# Side-chain requirements at a mixed polar and hydrophobic site on a plasmid stabilization protein

A site that mixes hydrophobic and charged side chains poses a difficult chemical problem: a binder must cover the nonpolar surface without stranding nearby polar groups away from water. The target here, a bacterial plasmid stabilization protein or possibly one domain of it, presented such a site to a 93-residue minibinder.

Target sequence: MTIIKDVYFMNRLYIILRYIARDKKSASKKFENELNQKIKALIDSPYKYRASYYFESNEYRDLIYHGYTIIYKVQSDKILVLDIFKWQEK

Starting binder: SERTRKTKALLKSYIEFLAFRLDQSEEEKEKLKTGTLSPEKAAEFKKVARKFLKDAENLGLKNESNKDDFDAFLNGDEKAIESIQNLVEKAMQ

Computed backbone of the complex, before any changes:
């Protein structure tokens, strides 16, 4: 099972990381490292997080991290990481 | 607000489109472009694409200058897809 991060997700993550880094670079690096670890751990437990509030299919999942929602989709041999946003905005 | 609702609908259908495209093989994408993809698989693409394009139109993104790209998108034209993706992502900023 592999993890595929969409370009759209990566671009939005980059914006968030730059925003955090303006206040504190060490916090931005910690955010990035911890989020990457949580995403990698999905390989072992793809359905660990709740079914998404935003989609009808059980295969869409919401990973919550520090008030951010990461939308991912579980497929046969892959996990698609599709978006990241503040939960009140989506 | 109605604009907020339309924006949320567009984002949802865009995410569904992205997931669909990431799941397509390069062979399937090529067959879609050349019109040789099975009718069932081509219909699956068009269903997801029409939903996304309708939501983009409802947000006011379709006009006379880009209407041909909306039509080409439905046939899997890669340049049209990229153009409309850029348009939608810019509107979401």
């Amino acid at each position: 099972m592999t993890i595929i991060k969409d370009v759209y997700f990566m671009n939005r993550l980059y914006i968030i990381l730059r925003y955090i880094a303006r206040d504190k670079k060490s916090a931005s690096k910690k955010f990035e490292n911890e989020l990457n670890q949580k995403i990698k751990a999905l390989i072992d437990s793809p359905y660990k997080y709740r079914a998404s509030y935003y989609f009808e299919s059980n295969e869409y999942r919401d990973l919550i991290y520090h008030g951010y929602t990461i939308i991912y989709k579980v497929q046969s041999d892959k996990i698609l990481v599709l978006d990241i946003f503040k939960w009140q905005e989506k | 607000s109605e604009r907020t609702r339309k924006t949320k609908a567009l984002l949802k259908s865009y995410i569904e489109f992205l997931a669909f495209r990431l799941d397509q093989s390069e062979e399937e994408k090529e067959k879609l472009k050349t019109g040789t993809l099975s009718p069932e698989k081509a219909a699956e693409f068009k269903k997801v694409a029409r939903k996304f394009l309708k939501d983009a139109e409802n947000l006011g993104l379709k006009n006379e200058s880009n209407k041909d790209d909306f039509d080409a998108f439905l046939n899997g034209d890669e340049k049209a897809i990229e153009s409309i993706q850029n348009l939608v992502e810019k509107a979401m900023q």

All structures were computed, and every outcome is a prediction drawn from a modeled interface, with nothing measured.

Initially, the binder's helix 1 ran across the target's F55, Y8, L82 and L80 and reached its K78, while helix 5 also touched target Y8. Each mutant was made from the running best and compared with it. Substitutions always refer to the binder.

## The middle and far end of helix 1

The double substitution I15N/L18N was predicted to hurt binding severely. Binder I15 had packed against target Y8, F55, L82 and D83, and binder L18 against target D6 and Y8. The mutant could not be placed reliably on the target, plausibly because small polar amides were poor replacements for hydrophobic side chains in the middle of the interface.

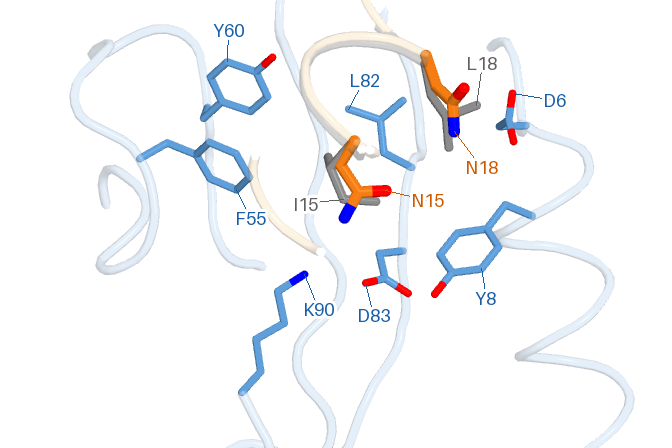
I15N and L18N laid onto the earlier design's pose near target Y8, F55 and L82, with old side chains in gray, new ones in orange and target residues in blue. Dashes in these pictures mark polar contacts in a single prediction; the text counts only contacts that most of the models share.

The D23N mutant was expected to bind much more tightly than the running best. Binder D23 had formed a salt bridge with target K78, whereas asparagine hydrogen-bonded to both K78 and the target's loop residue Q75. An amide can donate as well as accept hydrogen bonds and costs less to desolvate than a carboxylate, which may explain the gain. This mutant became the running best.

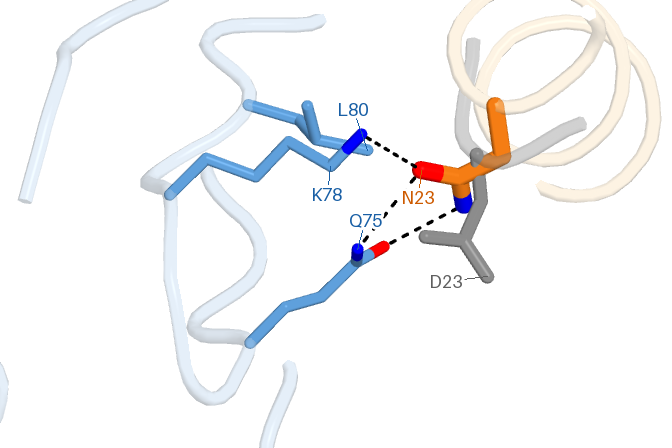
D23N beside target Q75, K78 and L80.

With N23G in place, modeled binding was far weaker. Glycine gave up the hydrogen bonds to target Q75 and K78 and only grazed Q75. The missing amide was the likely cause, although glycine also tends to destabilize helices. N23 was retained.

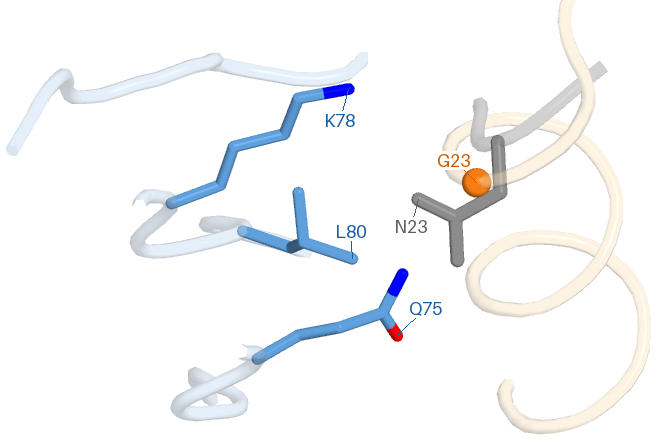
N23G beside target Q75, K78 and L80.

## The target helix and the polar edge

Y14F together with E89Q was predicted to help binding. Both positions, on helices 1 and 5 respectively, packed against target Y8 before and after. Binder I15 exchanged its contact with target Y8 for one with I71, and the backbone of binder M92 gained a hydrogen bond to target R12. Removing a hydroxyl and a charge may have eased burial against the tyrosine ring, but their contributions could not be separated. Both substitutions were carried forward.

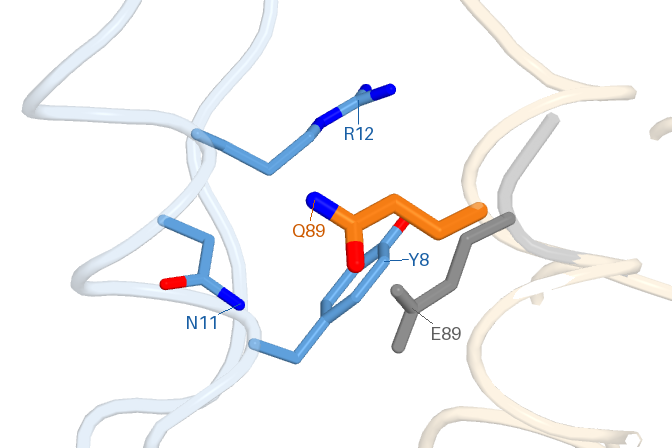
E89Q beside target Y8, N11 and R12.

The N23Q mutant was expected to bind much less tightly than the running best. Glutamine kept the hydrogen bond to target Q75 but lost the one to K78, and binder I15 no longer touched target I71. The amide was the same but lay one methylene farther out, suggesting that reach mattered as much as chemistry.

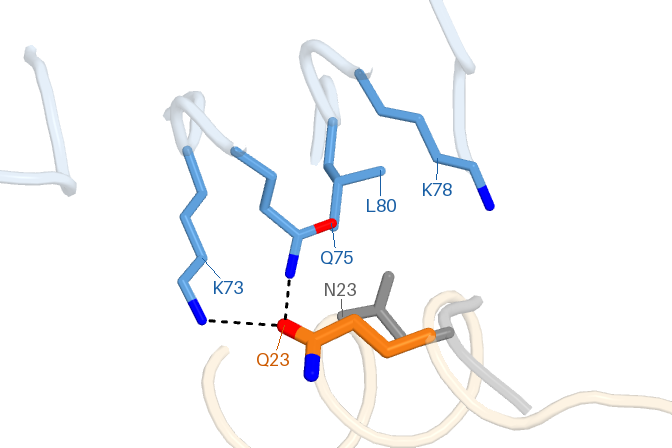
N23Q among target K73, Q75, K78 and L80.

With E16D and Q89M in place, predicted binding was weaker. On helix 1, position 16 traded packing on target F55 for a hydrogen bond to target Y60, while methionine at 89 touched target R12 as well as Y8. The new contacts brought no net benefit. Lost cover over F55, or aspartate's poor helix propensity, may have outweighed them.

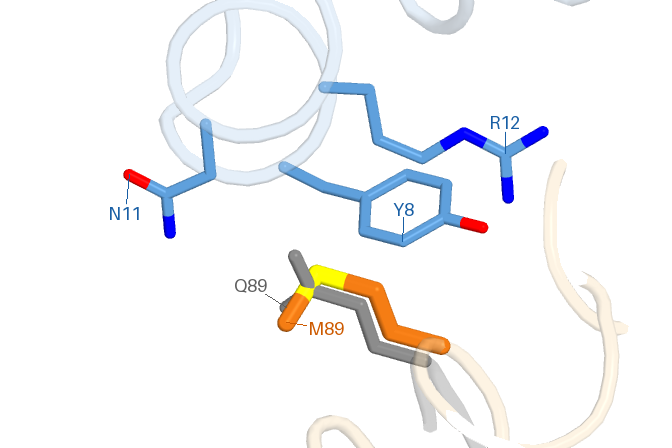
Q89M beside target Y8, N11 and R12.

## The target sheet and its flanking aromatics

I15A combined with E16K was predicted to weaken binding greatly. Binder I15 had spanned target F55, I71, L82 and D83, but alanine reached only F55. Lysine at 16 still packed on F55, and binder L11 gained contacts with target I71 and W87. An underfilled space over the sheet was the simplest explanation, though the charge reversal could also have contributed.

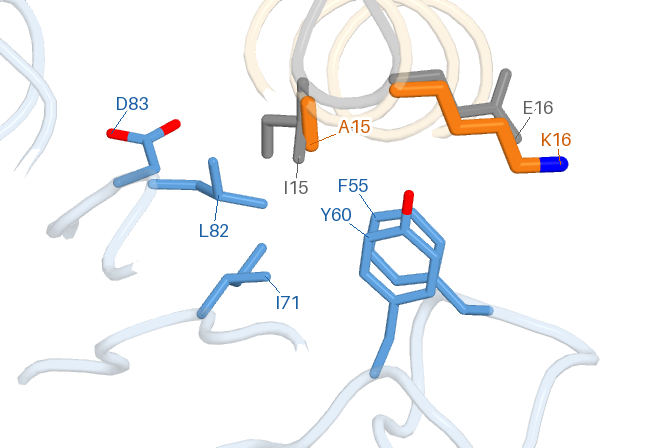
I15A and E16K near target F55, Y60, I71, L82 and D83.

The T4D/L18W mutant was expected to bind far more weakly than the running best. Position 4, early in helix 1, only brushed target K90 in either form. Leucine at 18 had packed against target D6 and Y8, whereas tryptophan merely skimmed D6, and the hydrogen bond from binder M92 to target R12 disappeared. The indole was probably too bulky to sit where leucine had.

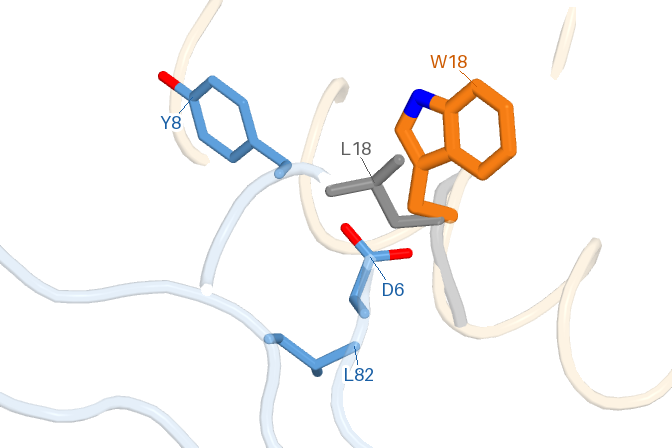
L18W near target D6, Y8 and L82.

With F14Y and E16M in place, the target was engaged less well in the model. Position 14 still packed on target Y8 and position 16 on target F55, but the bond between binder M92 and target R12 was lost. These contacts did not reveal which substitution was responsible.

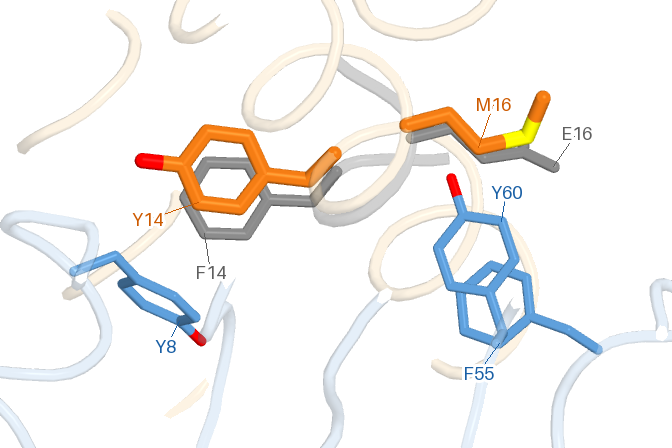
E16M and F14Y near target Y8, F55 and Y60.

K12R paired with Q85S was predicted to improve binding. On helix 1, K12 had packed on target F55 and formed a salt bridge with target E56. Arginine lost that bridge but lay against both Y54 and F55, an aromatic loop that may suit its flat guanidinium group. On helix 5, S85 touched target Y8, where glutamine had made no persistent contact. The backbone hydrogen bond to target R12 now came from binder Q89 instead of M92. Neither substitution was tested alone, and the pair entered the running best.

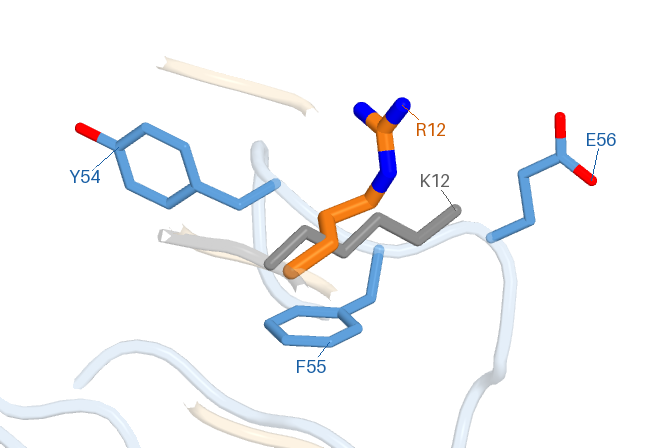
K12R beside target Y54, F55 and E56.

## The rim and core of the interface

The N23Q/Q89W mutant was expected to bind less tightly than the running best. Glutamine at 23 again bonded to target Q75 but not K78. Tryptophan at 89 kept the hydrogen bond to the backbone of target Y8 and extended its packing from Y8 to target N11, R12 and I15, but lost its own backbone bond to R12. Because N23Q had been unfavorable alone, the decline could not be assigned to the tryptophan.

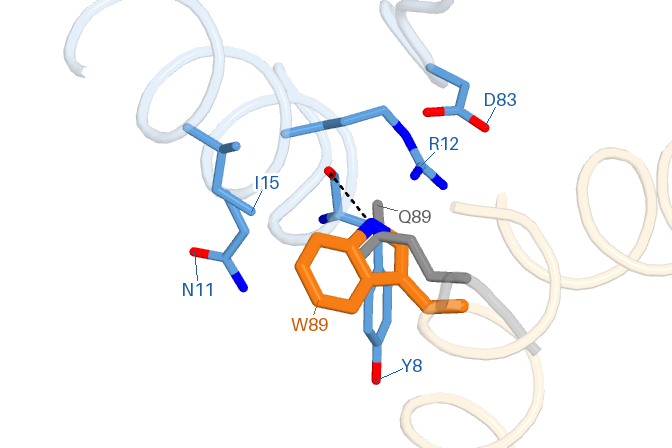
Q89W near target Y8, N11, R12, I15 and D83.

With E16D and L18I in place, modeled binding fell sharply. Aspartate again exchanged target F55 for a hydrogen bond to Y60, while isoleucine kept leucine's contacts with target D6 and Y8. Farther away, binder N23 lost its bond to target Q75, and binder Q89 lost its packing and hydrogen bond at target Y8. Both new residues favor helices less than those they replaced, and may have shifted the binder's seating.

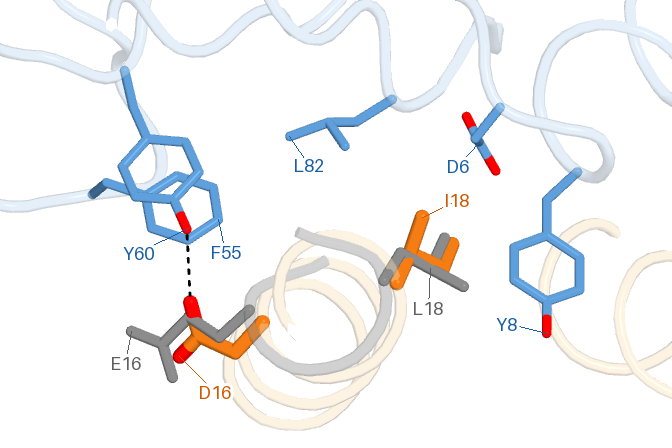
L18I and E16D near target D6, Y8, F55, Y60 and L82.

R12L together with F14Y was predicted to hurt binding badly. Leucine still touched target Y54 and F55, and tyrosine still touched target Y8. However, binder L11, I15 and S85 lost their contacts with target Y54, Y60 and Y8, respectively. Leucine's shorter reach or the restored hydroxyl may have disturbed the neighboring packing.

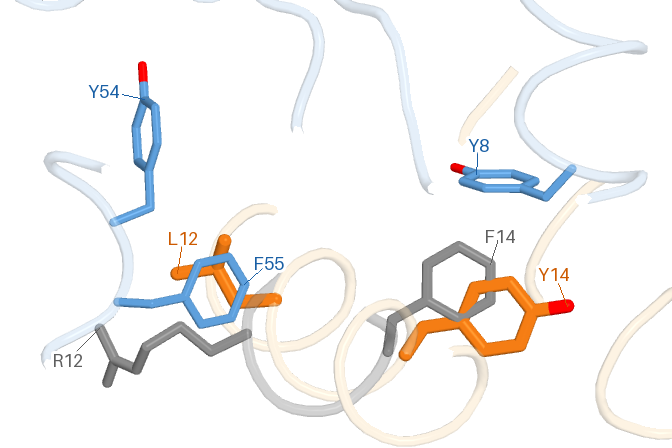
R12L and F14Y near target Y8, Y54 and F55.

The I15L/A19W mutant was expected to bind far less tightly than the running best. Binder I15 had contacted target F55, Y60, I71, L82 and D83, and binder A19 had rested on target L82. No dependable pose emerged for the mutant. A tryptophan in alanine's place could have held the helix off the sheet, so the result said little about leucine at 15.

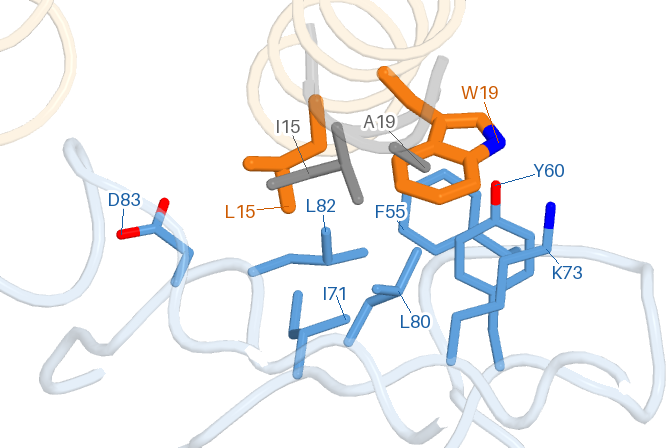
I15L and A19W near target F55, I71, L80 and L82.

With E16Q and N23Y in place, predicted binding was far poorer. Binder E16 had packed on target F55, and N23 had bonded to target Q75 and K78, but the mutant's position was too uncertain to assign contacts. A large ring at 23 was the likelier culprit, given that position's sensitivity to length, although E16Q was not tested separately.

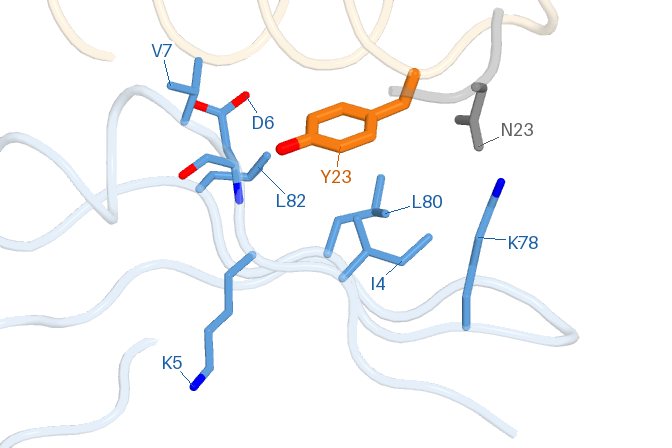
N23Y near target I4, D6, K78 and L80.

L22R combined with K62R was predicted to weaken binding greatly. Position 62, in a binder loop, made no lasting target contact in either form. On helix 1, arginine at 22 kept leucine's contacts with target I4, D6 and L80 and added a salt bridge to D6. Yet binder L18 lost target D6, and binder Q89 lost its packing and hydrogen bond at target Y8 while gaining a bond to target R12. Placing a charge against I4 and L80 may have cost more than the salt bridge returned.

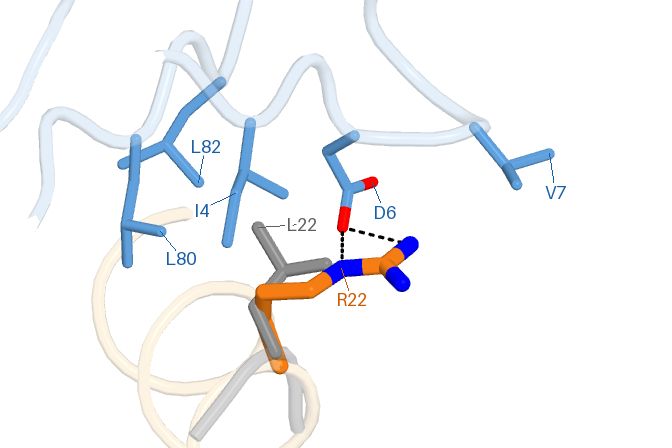
L22R near target I4, D6, L80 and L82.

## The overall best design and what the site favors

The best design was the one produced by K12R/Q85S, which also carried D23N, Y14F and E89Q. Its interface was modeled with confidence, and it was predicted to bind far better than the starting design.

Final binder: SERTRKTKALLRSFIEFLAFRLNQSEEEKEKLKTGTLSPEKAAEFKKVARKFLKDAENLGLKNESNKDDFDAFLNGDEKAIESISNLVQKAMQ

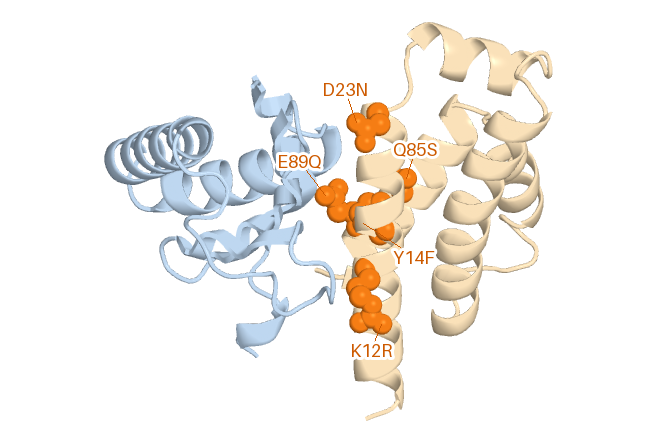
The final complex, with the target in pale blue, the binder in pale orange and side chains that differ from the start as orange spheres.

The predictions favored a closely fitted hydrophobic face on binder helix 1: I15 over target F55, Y60, I71 and L82, L18 against target D6 and Y8, a small A19 over target L82, and L22 on target I4 and L80. Mutants that made this face polar, smaller or bulkier fared much worse, although each carried more than one substitution.

The clearest preference was for asparagine at binder position 23, where a short neutral amide reached both target Q75 and K78. Aspartate, glycine and glutamine were each much less favorable in single substitutions.

Evidence from paired substitutions favored uncharged F14, S85 and Q89 around target Y8, and the binder's R12 along target Y54 and F55. Binder L11 added packing on target Y54 and F85, and no mutant replacing binder E16, which lay on target F55, brought an improvement.

The predictions argued against large aromatics at binder positions 18, 19 and 23, and against giving up hydrophobic fit merely to gain a salt bridge or hydrogen bond.